Engineer: The target is a DUF3010 domain-containing protein from Gammaproteobacteria: MKILGIELNAKEAVLCLMASESGLFNVMECRTRGIELRDAETAEGVRGFQFQMIKLIDDYAIDKVVIKQRHAKGKFAGSTNSFKMEAAIQLIDTVSVEVIPATEIKETLKKNPLDYNMKDLELRKFQEDAFYTAYTFALRDL

The starting design is a 67-residue minibinder: MNKELVKKLKELSDEEYEKIVIDKIEKGLEPGKSFIFVTDNYVIQIKYKGRKDGENIYEDKIVKRKQ

The predicted pose of the binder on its target:
């Protein structure tokens, strides 16, 4: 099973591509660490973002997309652009897309700690939450 | 082999563990790459080091799962 973990920020979808099989996972090589929403103010800009996501999903034969939940309201709410990206990804109908509760990610890490940094997994530090989101999904049935 | 690996032997045979590692290598795990294996009681982080004298060499880190 190929899982794409995503953290959305104001600028881009940050990615971690993971292979998962019966409690065994590894980070896969991916041609990009992120897909940028270059122009959130036009339909063309949002379509361009969605097209790049669809292309990545198809090219890597991704089976599941999981997005880290962000707050919708308050001081720590996700940016408006991040929710535009979330909606564009959720509208993709060729793959199962799910938003993973932030509390589930936190609890999974407490119960299943890792003693690796992102460099040991060949990820950058900014990909950490994308990885944890995929990790949380991979561990649900274990 | 550390104390955590000795505890792991109660959950998996050495044969079962080696089969999992060999399977991953045959599916294209390159030297220097890592993968994660989760058992009932442990999260095992395995780094493949490559071959030496016809044998696959790996390092592991074992962390106990919490309830």
């Amino acid at each position: 099973m190929k899982i794409l973990g995503i953290e959305l920020n104001a600028k881009e979808a940050v990615l971690c591509l993971m292979a998962s099989e019966s409690g065994l996972f590894n980070v896969m090589e991916c041609r990009t660490r992120g897909i940028e929403l270059r122009d959130a103010e036009t339909a063309e800009g949002v379509r361009g973002f969605q097209f790049q996501m669809i292309k990545l999903i198809d090219d890597y034969a991704i089976d599941k997309v999981v997005i880290k939940q962000r707050h919708a309201k308050g001081k720590f709410a996700g940016s408006t652009n991040s929710f535009k990206m979330e909606a564009a990804i959720q509208l993709i109908d060729t793959v199962s897309v799910e938003v993973i509760p932030a509390t589930e990610i936190k609890e999974t890490l407490k119960k299943n700690p890792l003693d690796y940094n992102m460099k040991d997994l060949e990820l950058r530090k900014f990909q950490e939450d994308a990885f944890y989101t995929a990790y949380t999904f991979a561990l649900r049935d274990l | 082999m550390n104390k955590e690996l000795v505890k792991k032997l109660k959950e998996l045979s050495d044969e079962e563990y080696e089969k999992i590692v060999i399977d991953k290598i045959e599916k294209g795990l390159e030297p220097g790459k890592s993968f994660i294996f989760v058992t009932d009681n442990y999260v095992i982080q395995i780094k493949y080091k490559g071959r030496k004298d016809g044998e696959n060499i790996y390092e592991d880190k074992i962390v106990k799962r919490k309830q």

Where do they meet?

Analyst: The binder's first strand pairs with the target's backbone at G23 and F25, with binder I36 and V38 resting on hydrophobic side chains. Its other strands and tail lie along the target's N112 to Y116 loop, and its second helix covers target L24. All structures and outcomes here are computed: a prediction decides each verdict, with no assay behind it.

Engineer: The first step changes the binder by F35L/F37Y. Is that a weaker or stronger partner?

Analyst: Apparently neither, so the starting design remains the current lead. On the first strand, L35 touches target L24 and N26 as the phenylalanine does, while Y37 keeps target L24 and adds G23. This face seems to tolerate modest swaps among large side chains.

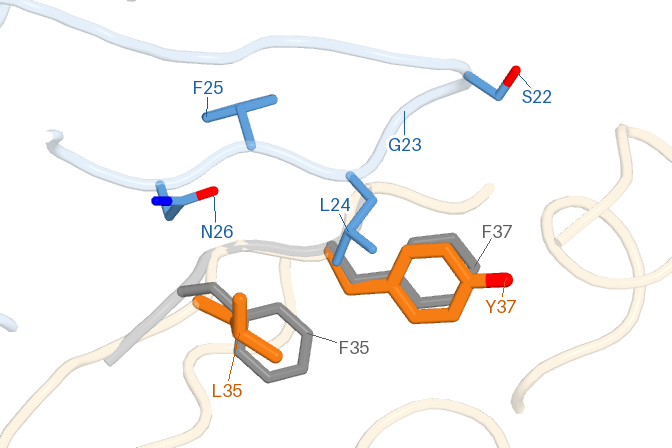
F35L/F37Y beside target G23, L24 and N26, with old side chains gray, new ones orange and target residues blue. In every panel, a dashed line is a polar contact in that particular model; only those that persist from model to model count as bonds in the text.

Engineer: What's the binding verdict on I20Y/Q45H?

Analyst: No real change is predicted, and neither is kept. In the second helix, Y20 trades contact with target L24 for a hydrogen bond to E21. On the second strand, H45 retains target Y116 but gives up the glutamine's contacts with L114 and D115. Gains and losses may cancel.

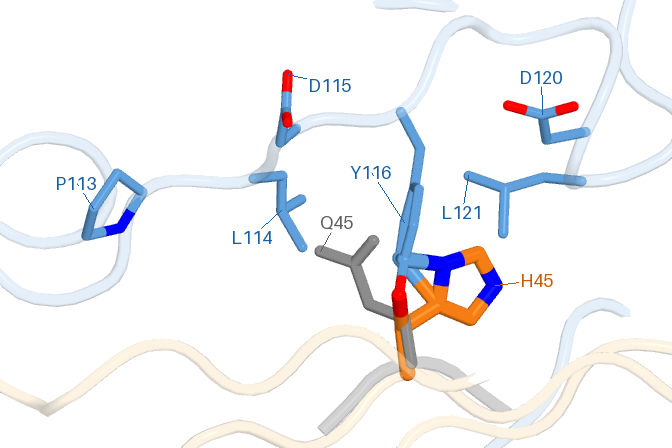
Q45H near target L114, D115 and Y116.

Engineer: How does S34A/V63K affect complex formation?

Analyst: It is predicted to favor the complex, and becomes the current lead. On the first strand, A34 exchanges the serine's hydrogen bond to the target's D120 backbone for contact with Y116. On the third, V63 lies against target P113, whereas K63 forms a salt bridge with D115. A positive charge plausibly suits that acidic spot, though either change could be responsible.

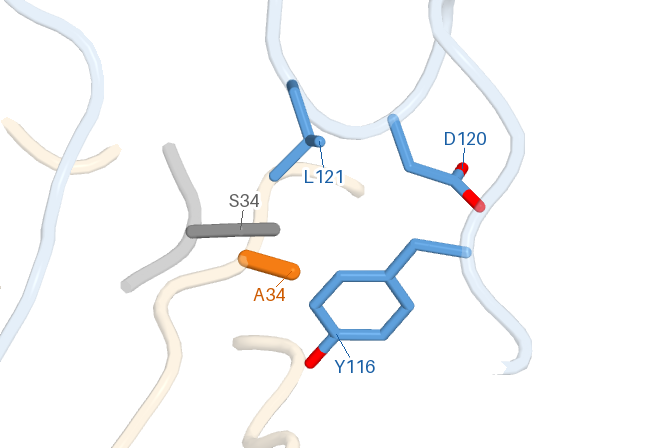
S34A near target Y116, D120 and L121.

Engineer: Rank P31K/V43I against the current lead.

Analyst: The variant appears stronger and takes over. On the second strand, V43 only grazes the target, while the slightly larger isoleucine settles against its N112 and P113. Position 31, in the second helix, has no lasting contact either way, but binder I25 gains target L24 and binder I36 regains F131. Better packing may explain it, with the credit undivided.

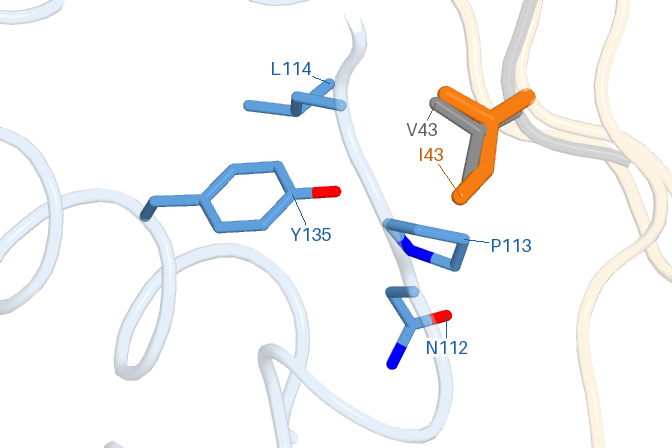
V43I near target N112, P113, L114 and Y135.

Engineer: Is V38Q a weaker or stronger partner?

Analyst: Much weaker, the prediction suggests, so it is dropped. V38 pairs with the target's G23 backbone and nestles among F25, L139 and L142. With glutamine, the binder cannot be placed reliably at all. A longer, polar side chain probably fits that greasy patch poorly.

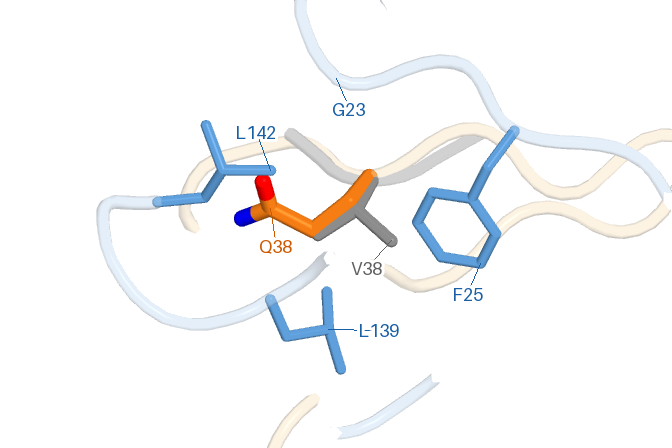
V38Q among target G23, F25, L139 and L142.

Engineer: What's the verdict on K24D?

Analyst: Unfavorable: weaker predicted binding, and the lysine stays. From the second helix, K24 forms a salt bridge with target E21 and lies against L24. Aspartate holds neither contact, likely because it is short and carries the same charge as the glutamate.

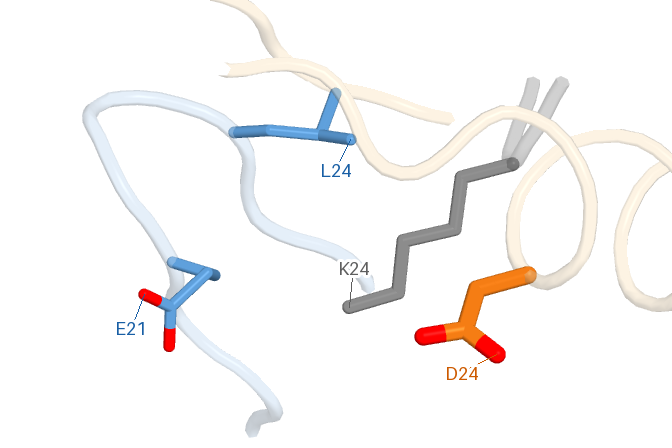
K24D near target E21 and L24.

Engineer: What does V38T do to complex formation?

Analyst: It is predicted to disfavor the complex, so valine remains. Threonine preserves the backbone bond to target G23 and contact with L139, but loses F25 and L142. It has nearly valine's shape, with a hydroxyl replacing a methyl, so polarity itself seems costly here.

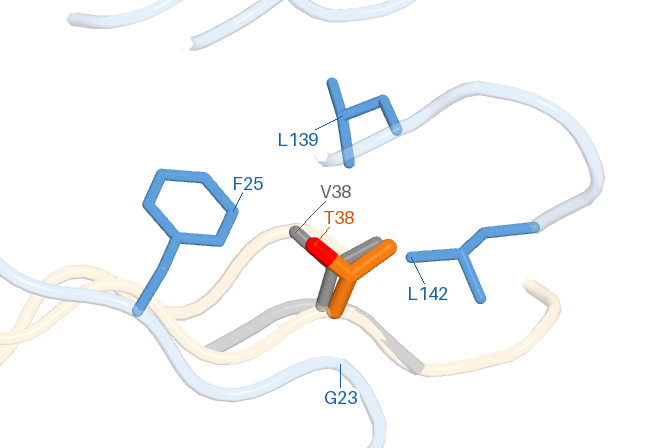
V38T among target G23, F25, L139 and L142.

Engineer: Which binds more strongly, A34D/Q45R or the current lead?

Analyst: The current lead, by a wide predicted margin. Like the alanine, D34 only brushes the target, but it brings a negative charge near target D120. R45 keeps target Y116 and the hydrogen bond to D115's backbone, yet loses snug contact with L114 and D115. Binder I36 also leaves target F131. Charge repulsion and looser packing could both contribute.

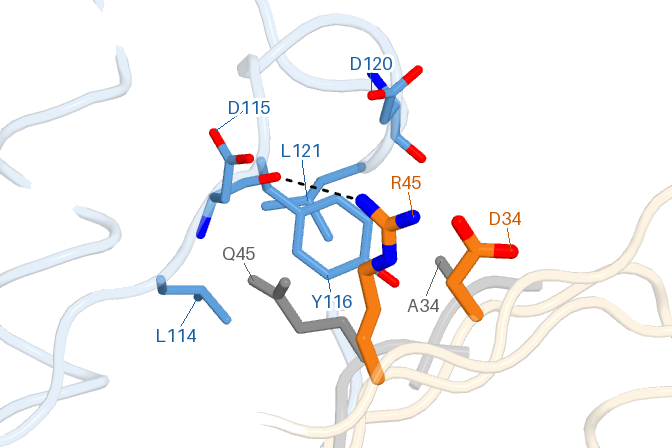
A34D/Q45R near target L114, D115, Y116 and D120.

Engineer: Does K24R/K47P make a weaker or stronger partner?

Analyst: Weaker, it appears, and it is set aside. R24 still touches target L24 but lacks the salt bridge to E21, despite its positive charge. On the second strand, P47 stays against target Y116 and D120, while the salt bridge to D120 passes to binder K49. Proline also removes a backbone hydrogen-bond donor and may distort the strand.

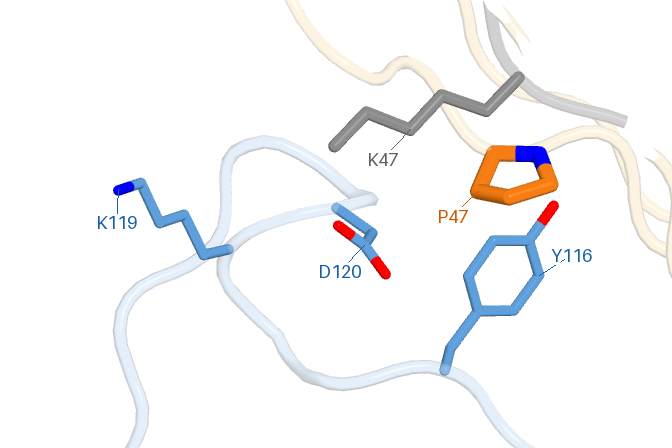
K47P near target Y116, K119 and D120.

Engineer: What's the verdict on Q67D?

Analyst: Indifferent: predicted binding is about the same, and the current lead stands. The glutamine at the binder's C-terminus has no stable contact, and aspartate merely skims target K111, apparently too lightly for the opposite charges to help.

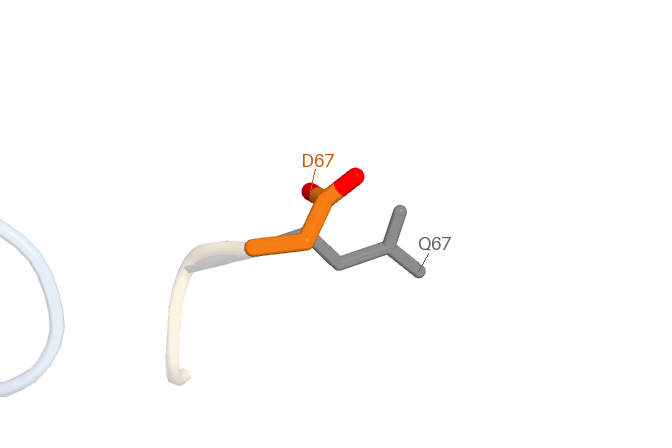
Q67D, with no target residue close enough to be drawn.

Engineer: How does I43H/Q45I affect complex formation?

Analyst: It is predicted to disfavor it strongly, and is discarded. I43 and Q45 together cover the target's N112 to Y116 loop, and the variant yields no trustworthy arrangement to compare. Histidine adds a polar ring and isoleucine cannot make glutamine's side-chain hydrogen bonds, but which matters is unresolved.

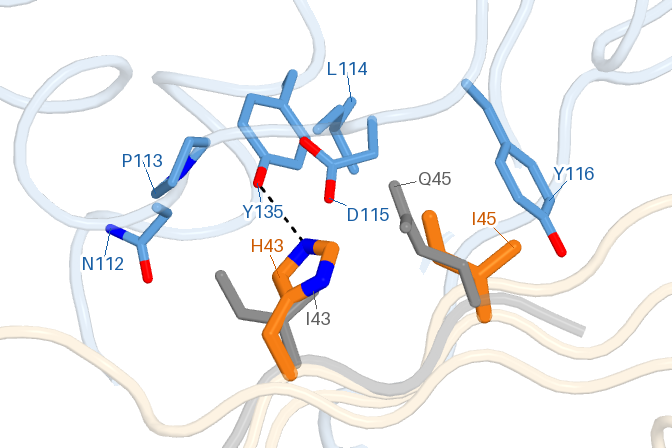
I43H/Q45I along target N112 to Y116 and Y135.

Engineer: Rank Q67K against the current lead.

Analyst: They look equivalent in the prediction, so glutamine stays. Lysine finds no lasting partner on the target either. With both charges making little difference, this position seems to lie outside the working interface.

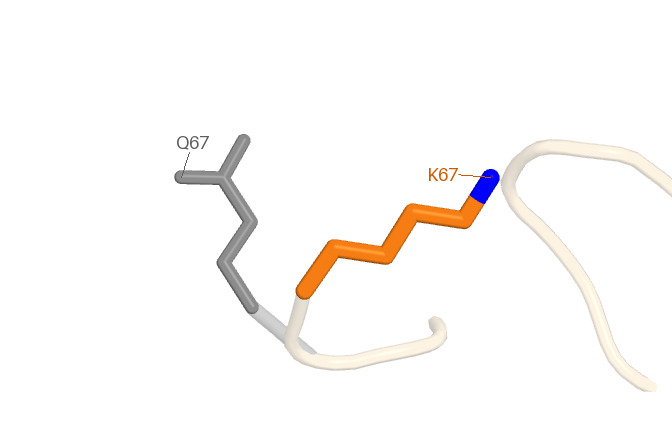
Q67K, with no target residue close enough to be drawn.

Engineer: Is F35M/I43M a weaker or stronger partner?

Analyst: Far weaker, as modelled, and it is not kept. M35 retains target L24 and N26, but M43 holds only N112. Target P113 loses both position 43 and binder K63, and binder I36 slips off F131. Flexible methionine may brace this region less well than a branched side chain, though position 35 could share the blame.

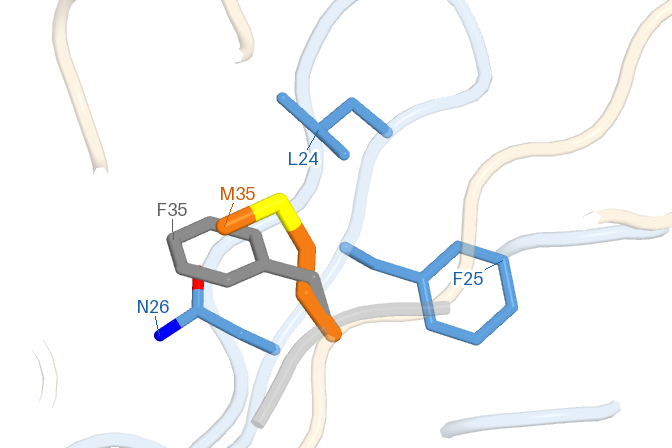
F35M beside target L24, F25 and N26.

Engineer: What's the verdict on E59D?

Analyst: Favorable: stronger predicted binding, making it the current lead. On the third strand, E59 just reaches target Y116, and the shorter aspartate has no regular contact. Binder I43 also loses target P113. The contacts do not explain this gain.

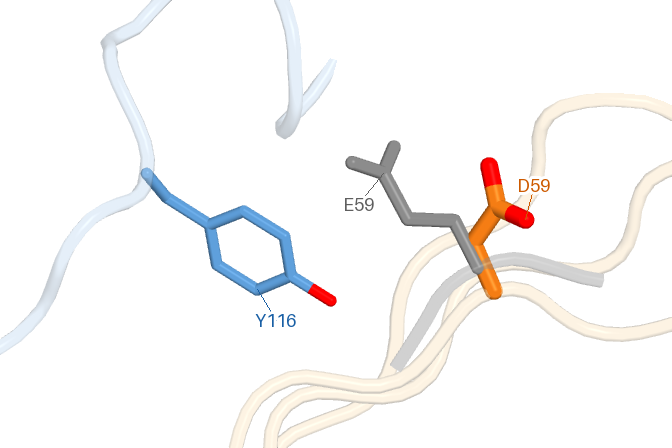
E59D near target Y116.

Engineer: What does I20T/D53N do to complex formation?

Analyst: It is predicted to favor it greatly, and becomes the current lead. Neither helix position 20 nor loop position 53 holds the target, before or after. Elsewhere, binder K31 now meets target M28 and pairs with E29's backbone, while binder residues 34 to 36 leave Y116. The effect looks indirect, perhaps a reseating that extends the backbone pairing, and cannot be assigned to one change.

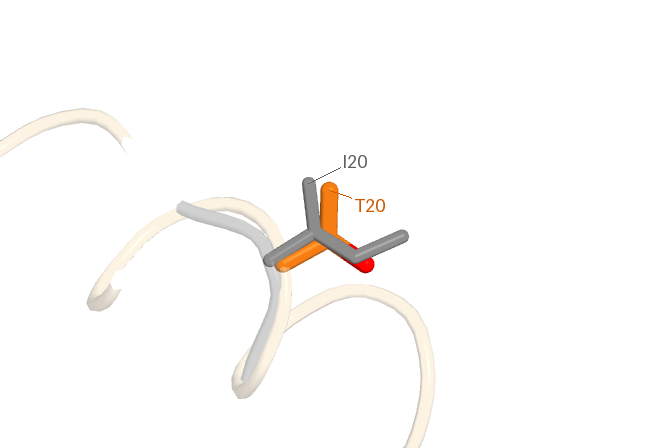
I20T, with no target residue close enough to be drawn.

Engineer: Which binds more strongly, A34V/F37L or the current lead?

Analyst: The current lead is predicted to be far stronger. A34 now hydrogen-bonds through its backbone to target N26 and V27 and touches L121. V34 keeps L121 and adds Y116 but loses those bonds, while L37 keeps target L24 without G23. Binder K31 also detaches from target M28 and E29. Extra bulk at 34 may pry the strands apart, though F37L could contribute.

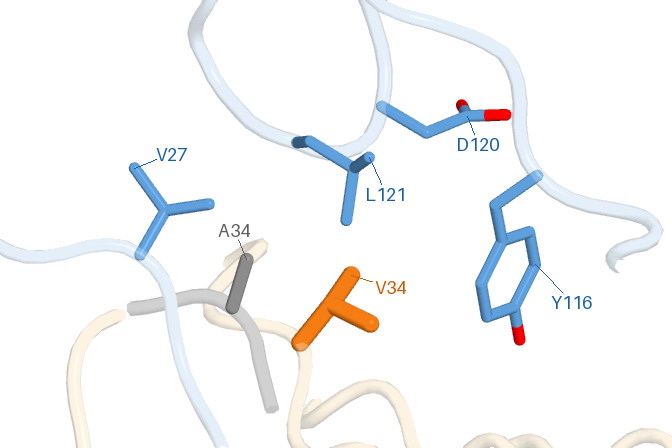
A34V near target V27, Y116, D120 and L121.

Engineer: Is K33H/Q45M a weaker or stronger partner?

Analyst: Much weaker, it appears, and it is dropped. Loop position 33 makes only glancing contact with either side chain. M45 adds target L114 and D115 to the glutamine's Y116, but binder K31 and A34 lose their backbone pairing with target E29 and V27. The added packing seemingly cannot make up for that.

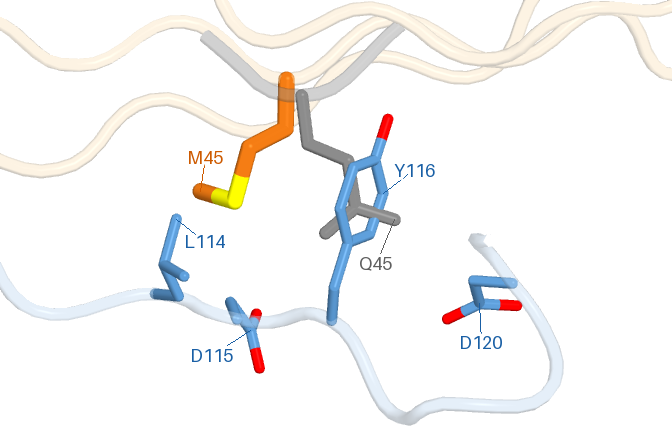
Q45M near target L114, D115, Y116 and D120.

Engineer: Which design is best overall?

Analyst: The one carrying I20T/P31K/S34A/V43I/D53N/E59D/V63K, predicted to bind far better than the start, with a confidently modelled interface: MNKELVKKLKELSDEEYEKTVIDKIEKGLEKGKAFIFVTDNYIIQIKYKGRKNGENIYDDKIKKRKQ

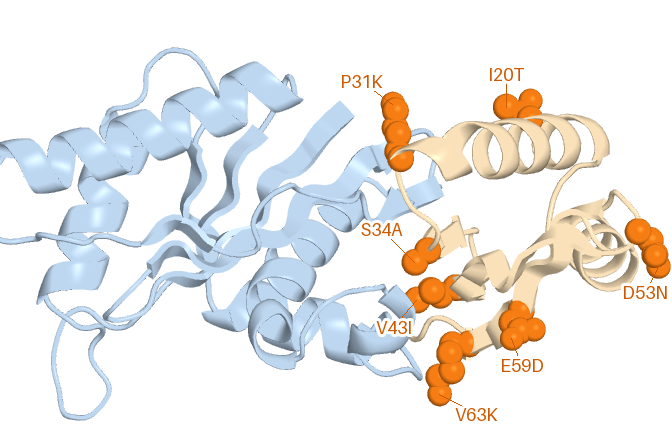
The whole final complex, with the target pale blue, the binder pale orange and side chains that differ from the start as orange spheres.

Engineer: What does this target want from a binder?

Analyst: The predictions favor extended backbone pairing, joining binder 38, 36, 34 and 31 to target G23, F25, V27 and E29. They favor hydrophobic anchors along it: V38 against target F25, L139 and L142, and I36 against F25, L114, F131 and Y135. Large side chains at binder 35 and 37 cover target L24, and small alanine suits 34.

Along the target's loop, they favor a branched hydrophobic residue at binder 43 and glutamine at 45, where histidine appears tolerable. Lysines suit the acidic surroundings, with binder K24 at target E21, K61 and K63 at D115, and K47 at D120. Binder R65 and K66 hold target N112 and K111, while 67 is permissive.

The predictions argue most directly against polar residues at 38 and aspartate at 24. From paired changes, they also caution against bulk or negative charge at 34, histidine or methionine at 43, arginine, isoleucine or methionine at 45, and proline at 47.